Antibody Fv variants against ferredoxin-thioredoxin reductase

The target is the catalytic chain of Synechocystis sp. ferredoxin-thioredoxin reductase: MTSSDTQNNKTLAAMKNFAEQYAKRTDTYFCSDLSVTAVVIEGLARHKEELGSPLCPCRHYEDKEAEVKNTFWNCPCVPMRERKECHCMLFLTPDNDFAGDAQDIPMETLEEVKASMA

The starting Fv, numbered sequentially along each chain: VH: EVQLVESGGGLVQPGGSLRLSCAASGFLFDIYKMNWVRQAPGKGLEWVGEIRSKKREYTTHYAESVKGRFTISRDDSKNSLYLQMNSLKTEDTAVYYCARESMRGIGKIDDGYTASPWGQGTTVTVSS VL: DIVMTQTPLSLSVTPGQPASISCKSSQSLDRSDGFSYLNWVLQKPGQSPQRLIYEVSNRDSGVPDRFSGSGSGTDFTLKISRVEAEDVGVYYCMQDLSPLTFGQGTKLEIK

All structures and effects described here come from computation, and none has been measured.

The first mutant changes VH Arg56 to Lys and VH Tyr113 to Phe, and is predicted to impair binding. In CDR-H2, the arginine forms a salt bridge with target Asp97 and a hydrogen bond to the target Asp95 backbone, whereas the lysine only grazes that loop. In CDR-H3, removing the hydroxyl costs a hydrogen bond to target Ser35. The starting design remains the parent.

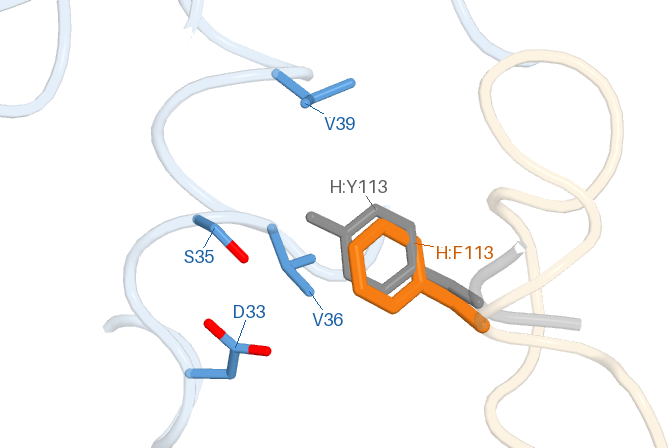
VH Tyr113 to Phe beside target Ser35 and Val36, with the old side chain gray, the new one orange and target residues blue. Dashes in these pictures mark polar contacts in a single prediction; some don't hold up in repeat predictions, and the text doesn't count them.

Changing VL Asp30 to Leu, VL Pro99 to Tyr and VL Leu100 to Tyr leaves predicted binding about the same. These CDR-L1 and CDR-L3 positions have no lasting target contact before or after, which may explain the tolerance. The parent is kept.

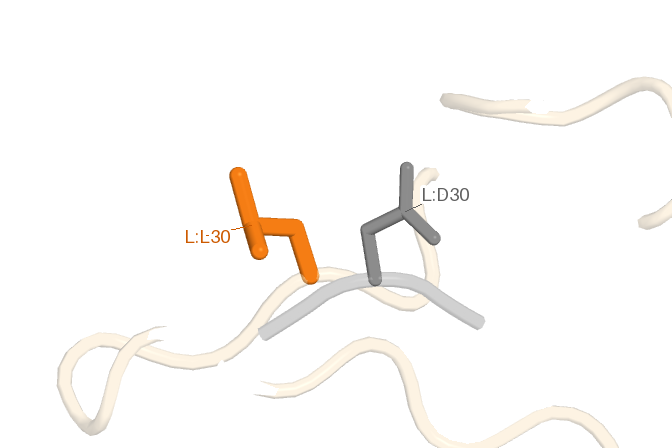
VL Asp30 to Leu, with no target residue near enough to draw.

VH Ile109 to Leu with VH Tyr113 to Phe is predicted to be neutral and is not adopted. In CDR-H3, leucine covers the same nonpolar patch as isoleucine: target Val39, Val40, Pro57 and Cys58. The phenyl ring still rests on target Ser35 and Val36, suggesting that the tyrosine's hydrogen bond is dispensable.

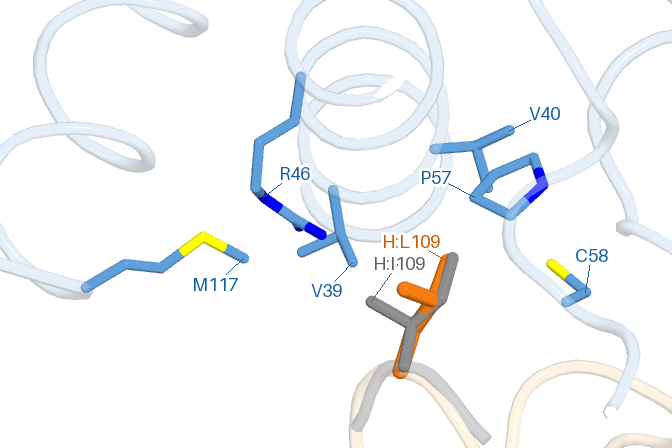
VH Ile109 to Leu near target Val39, Val40, Pro57 and Cys58.

Together, VH Glu101 to Val and VH Ile106 to Leu, both in CDR-H3, are predicted to impair binding. Valine removes a negative charge near target Asp97 but gives up contact with target Phe98, and the salt bridge from VH Arg52 to target Asp97 disappears. Leucine keeps target Val36 and exchanges Val39 for Met89. The losses may outweigh any relief of repulsion, and the parent stands.

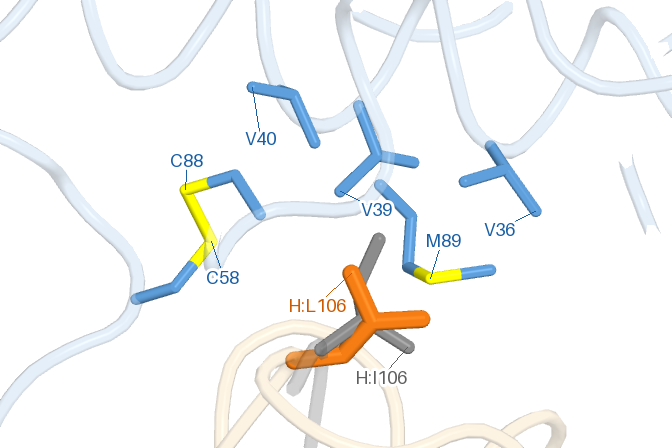
VH Ile106 to Leu near target Val36, Val39 and Met89.

The next mutant pairs VH Arg104 to Pro with VH Ile109 to Leu and is predicted to improve binding. Where the CDR-H3 arginine only brushes target His87 and Met89, proline lies against target Met89 and Phe98. The leucine preserves existing contacts and appeared earlier in a neutral mutant, so the likelier contributor is proline, whose compact, nonpolar ring suits these hydrophobic partners. This mutant becomes the parent.

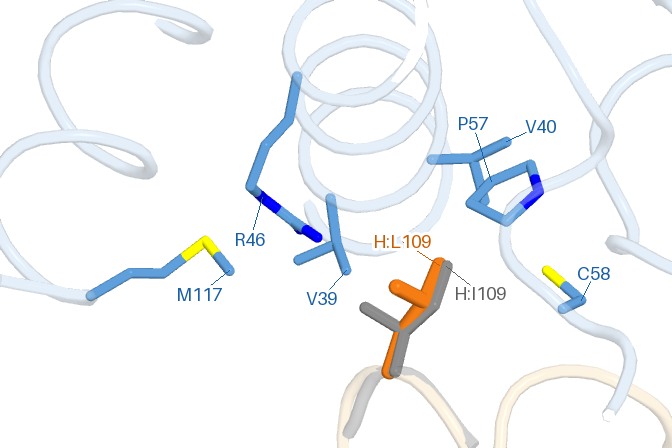
VH Ile109 to Leu beside target Val39, Val40, Pro57 and Cys58.

Combining VH Lys55 to Asn, VH Glu101 to His and VL Asp33 to Met is predicted to impair binding severely. The lysine donates hydrogen bonds to the backbone of target Pro94, Asn96 and Ala99; the shorter asparagine keeps only the last and adds target Ser32. VH Arg56 also loses its salt bridge. Histidine retains target Phe98 and methionine reaches target Arg59 and Phe72, apparently without compensating. The parent is unchanged.

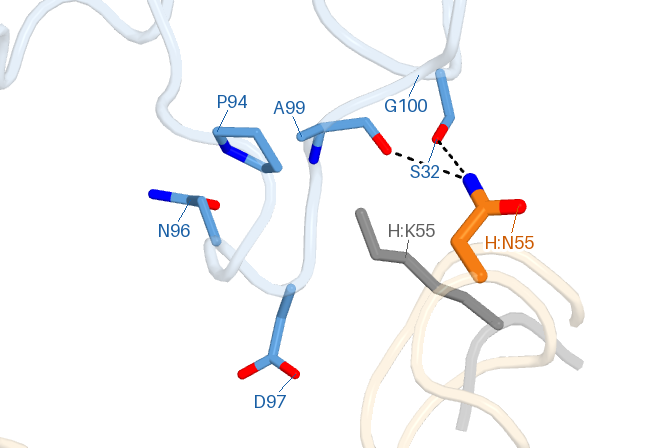
VH Lys55 to Asn near target Ser32, Pro94, Asn96 and Ala99.

With VH Ile106 to Leu and VH Tyr113 to Phe, predicted binding hardly changes, and the parent stays. Leucine adds target Cys88 and Met89 to the Val36 contact, while phenylalanine trades a hydrogen bond for broader contact along the target helix bearing Ser35 and Val39. Touching more residues need not bring a gain.

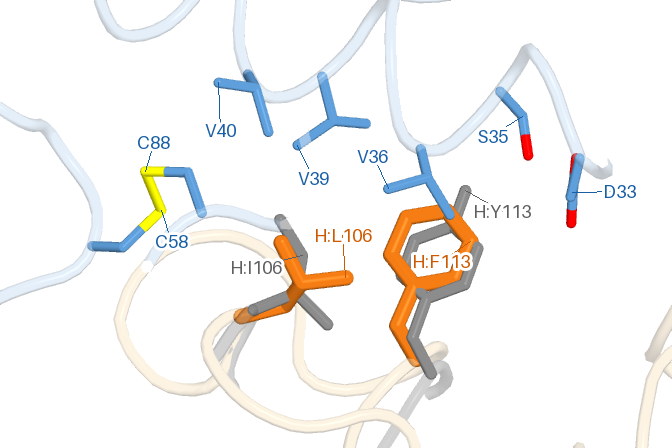
VH Ile106 to Leu and VH Tyr113 to Phe near target Ser35, Val36, Val39 and Cys88.

VH Leu28 to Lys, VH Arg56 to Lys and VH Tyr113 to Phe are jointly predicted to improve binding slightly. In CDR-H1, VH Lys28 lies against target Asp33 as leucine did, perhaps with better charge complementarity. This time VH Lys56 preserves the arginine's bonds to target Asp95 and Asp97, and the phenyl ring sits on target Ser35 and Val36. No substitution can be singled out, and all three pass into the parent.

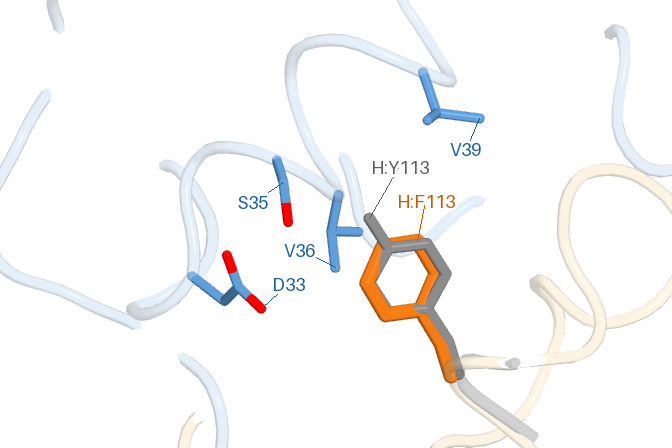
VH Tyr113 to Phe near target Asp33, Ser35, Val36 and Val39.

In CDR-L1, VL Arg31 to Lys and VL Ser36 to Thr are predicted to improve binding. Neither position engages the target steadily in either form, and VH Lys56 loses its hydrogen bond to target Asp95, so the contacts do not explain the gain. Both substitutions are carried forward.

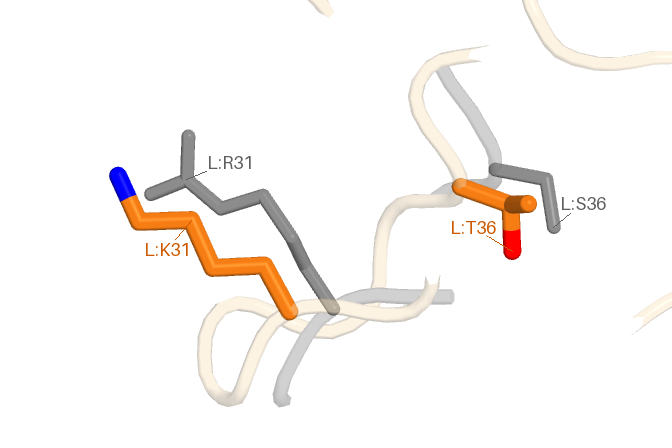
VL Arg31 to Lys and VL Ser36 to Thr, with no target residue near enough to draw.

A mutant bearing VH Ile31 to Trp and VL Phe35 to Leu is predicted to impair binding severely. In the parent, the isoleucine meets target Ser32 and Phe98, and the phenylalanine meets target His87. The mutant cannot be placed reliably on the target, so crowding by tryptophan and loss of aromatic packing are only conjectures. It is set aside.

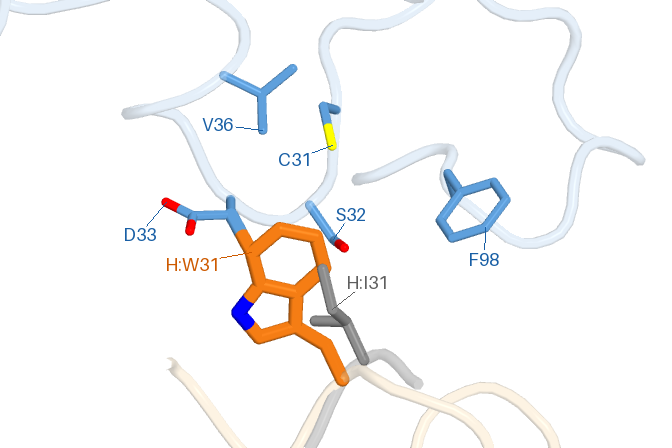
VH Ile31 to Trp near target Ser32, Asp33 and Phe98.

For VH Ile31 to Leu, VH Lys55 to Phe and VL Ser32 to Asn, the prediction is greatly impaired binding. The phenyl ring reaches target Ser32, Gly100 and Asp101 but cannot donate the lysine's hydrogen bonds, and VH Lys56 loses its salt bridge. Leucine leaves target Phe98 for Asp33, while asparagine stays marginal. A looser hold on the target loop around Asp97 is a plausible cause. The parent is retained.

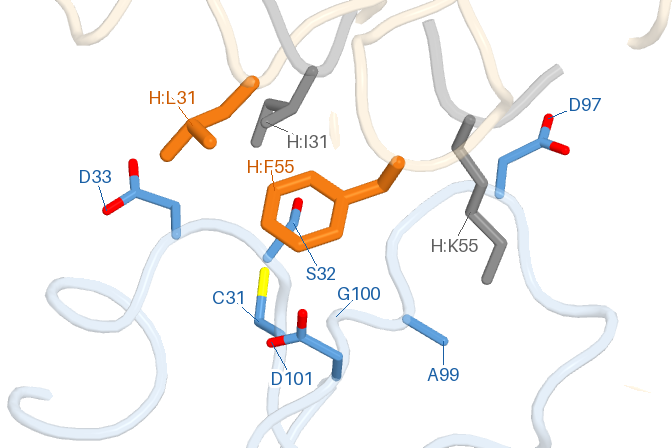
VH Lys55 to Phe and VH Ile31 to Leu near target Ser32, Asp33, Gly100 and Asp101.

Reverting VH Leu109 to Ile and VH Phe113 to Tyr has little predicted effect on binding. Isoleucine occupies the same hydrophobic patch, and tyrosine regains its hydrogen bond to target Ser35, which may merely replace bonds to water. Neither reversion is kept.

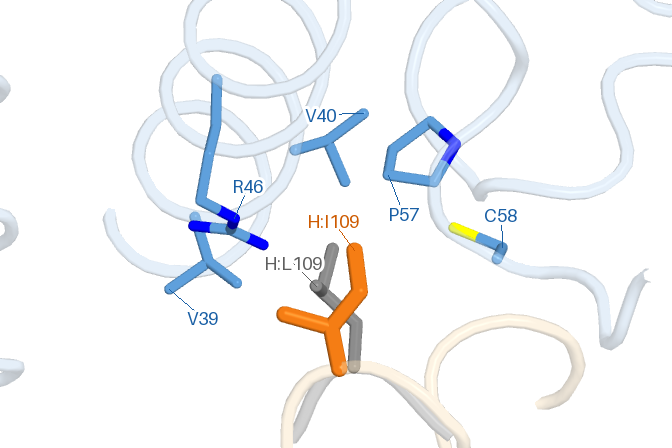
VH Leu109 to Ile near target Val39, Val40, Pro57 and Cys58.

VH Lys28 to Leu with VH Lys56 to His is predicted to impair binding sharply. Leucine still touches target Asp33, while histidine, shorter and mostly uncharged, replaces the salt bridge to target Asp97 with a hydrogen bond to its backbone. Both substitutions remove positive charge beside a target aspartate, a likely source of the loss. The parent stands.

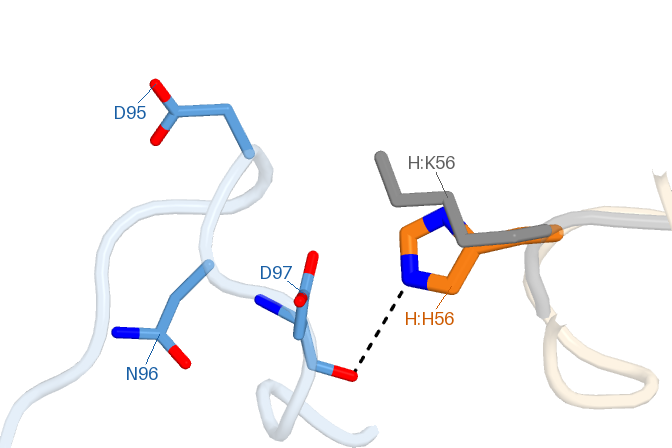
VH Lys56 to His near target Asp95, Asn96 and Asp97.

Introducing VH Ile31 to Met, VH Lys56 to Pro and VH Phe113 to Ser is predicted to impair binding greatly. Methionine keeps contact with target Phe98, but proline cannot form an ion pair with target Asp97, and the small serine scarcely reaches target Val36. Losing charge and aromatic surface together may be responsible, and the mutant is dropped.

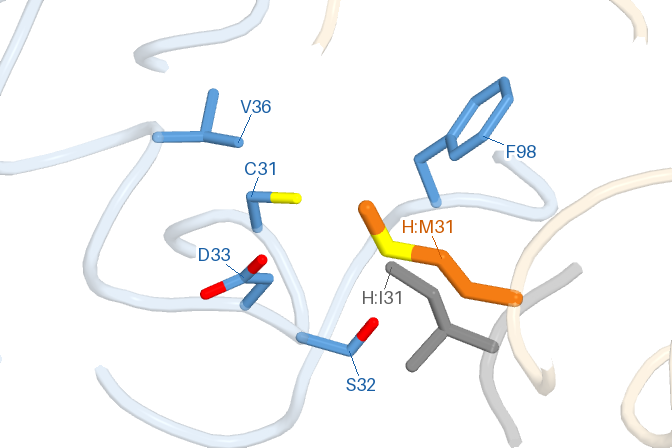
VH Ile31 to Met near target Cys31, Asp33 and Phe98.

When VH Leu109 to Ile and VH Phe113 to Tyr are joined by VL Gly34 to Glu, predicted binding is severely impaired. The VH pair alone was neutral, which points to the glutamate. Glycine sits at the fringe of target Glu85 and His87; glutamate gains a salt bridge to target Arg83 but approaches the like charge of target Glu85. Repulsion or lost backbone freedom may dominate. The parent is kept.

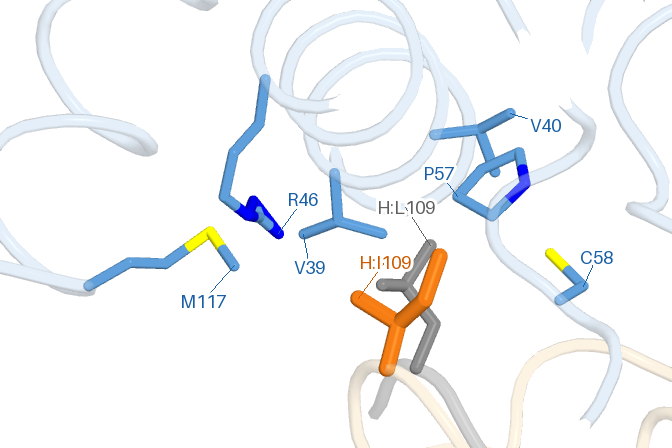
VH Leu109 to Ile beside target Val39, Val40, Pro57 and Cys58.

VH Glu101 to Gly with VH Leu109 to Ile leaves predicted binding essentially unchanged, and the parent stays. Isoleucine matches leucine's contacts. Glycine sheds both the repulsion from target Asp97 and the contact with target Phe98, effects that may cancel. Unlike the earlier valine mutant, this one preserves the VH Arg52 salt bridge.

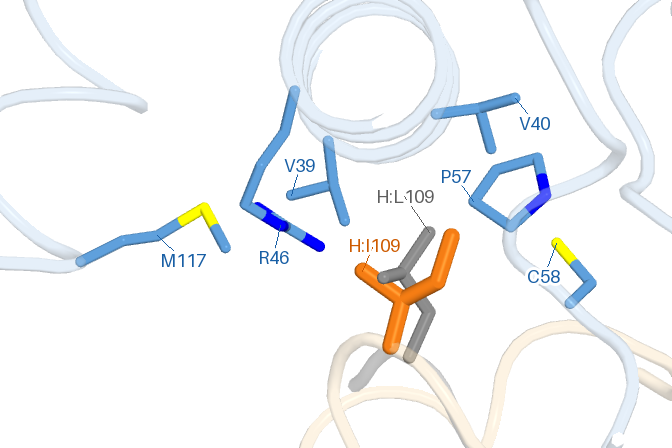
VH Leu109 to Ile among target Val39, Val40, Pro57 and Cys58.

The combination of VH Pro104 to Ile, VH Leu109 to Tyr and VL Gly34 to Tyr is predicted to impair binding strongly. Isoleucine loses target Phe98 and hardly reaches Met89. VH Tyr109 bonds to the backbone of target Val39 and Gly43 but abandons Val40 and Cys58, suggesting a poor fit. VL Tyr34 adds bulk against target Pro79, Glu85 and His87. Any of these could contribute, and none is adopted.

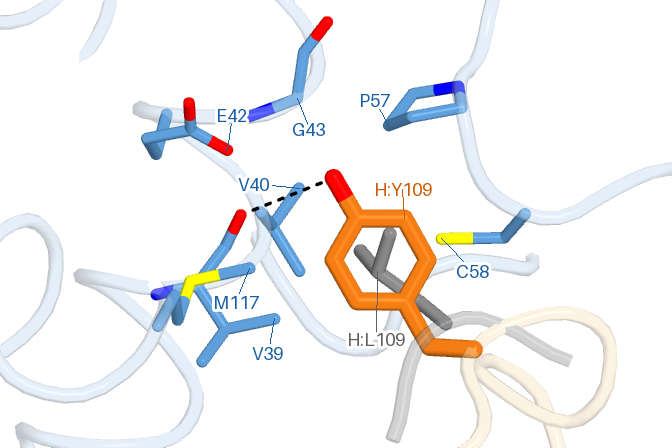
VH Leu109 to Tyr near target Val39, Val40, Gly43 and Pro57.

Within CDR-H3, VH Met103 to Phe, VH Gly105 to Tyr and VH Lys108 to Glu are predicted to impair binding severely. Phenylalanine keeps methionine's partners, target Cys31, Val36, Met89 and Phe98, and tyrosine only skims target His87. The lysine lies along target Cys58, Arg59 and His60, from which glutamate largely withdraws. That withdrawal or a distorted loop could explain the result. The parent is unchanged.

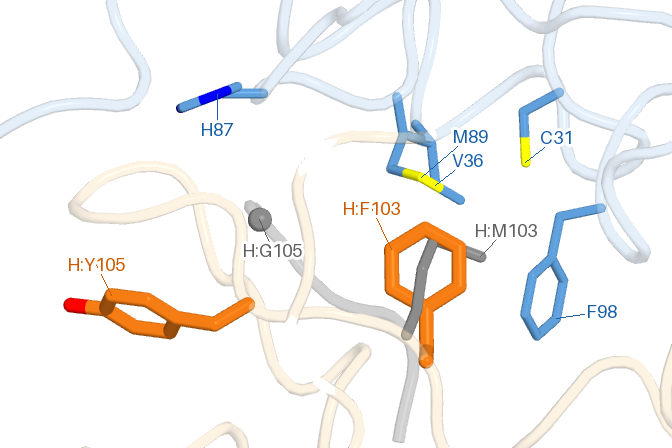
VH Met103 to Phe and VH Gly105 to Tyr near target Val36, His87, Met89 and Phe98.

With VH Phe113 to Tyr, VL Asp33 to Lys and VL Phe35 to Trp, binding is predicted to stay about level. Tyrosine bonds to target Ser35, and lysine reaches target Thr93 where aspartate made little contact. Tryptophan keeps target His87, bonds to its backbone and adds target Met89. The cost of desolvating these polar groups may offset their new bonds, and the parent is retained.

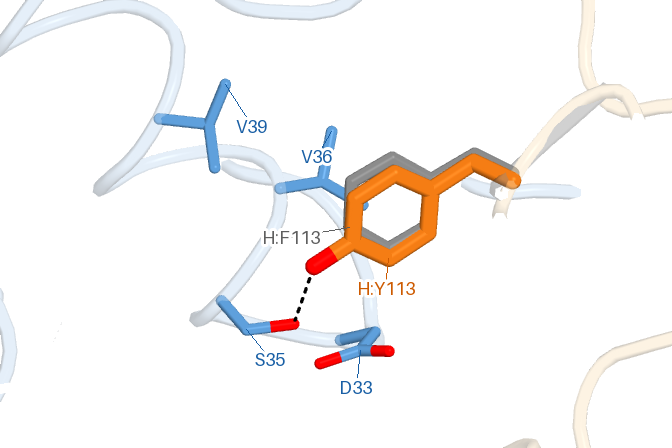
VH Phe113 to Tyr near target Ser35, Val36 and Val39.

The best design overall carries VH Lys28, Lys56, Pro104, Leu109 and Phe113 with VL Lys31 and Thr36. Its interface is modelled with confidence, and it is predicted to bind far better than the starting Fv.

Its sequence is: VH: EVQLVESGGGLVQPGGSLRLSCAASGFKFDIYKMNWVRQAPGKGLEWVGEIRSKKKEYTTHYAESVKGRFTISRDDSKNSLYLQMNSLKTEDTAVYYCARESMPGIGKLDDGFTASPWGQGTTVTVSS VL: DIVMTQTPLSLSVTPGQPASISCKSSQSLDKSDGFTYLNWVLQKPGQSPQRLIYEVSNRDSGVPDRFSGSGSGTDFTLKISRVEAEDVGVYYCMQDLSPLTFGQGTKLEIK

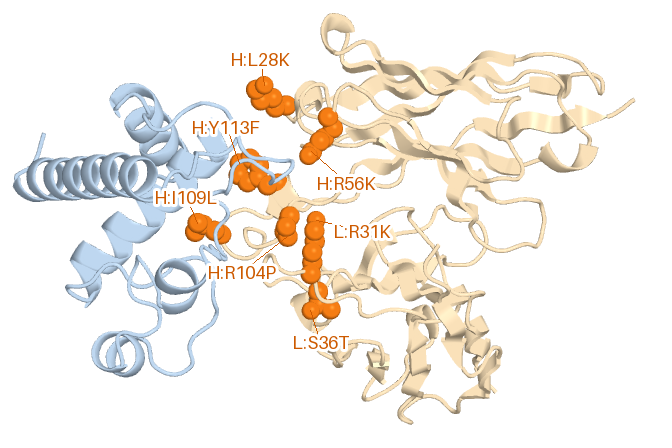
The final complex, with the target pale blue, the binder pale orange and side chains that differ from the start as orange spheres.

The predictions favor a binder whose CDR-H3 covers the target's hydrophobic surface: VH Met103 and Pro104 against target Met89 and Phe98, leucine or isoleucine at VH 106 and 109, and phenylalanine or tyrosine at VH 113 beside target Val36. They also favor long, basic CDR-H2 side chains, with VH Arg52 and lysine or arginine at VH 56 pairing with target Asp97, and VH Lys55 bonding to the surrounding backbone. VH Lys28, VH Ile31 and an aromatic ring at VL 35 complete the site. They disfavor glutamate in place of VL Gly34 and, on the evidence of combined substitutions, loss of positive charge at VH 55, 56 or 108, serine at VH 113, and bulky aromatics at VH 31, 105 or 109.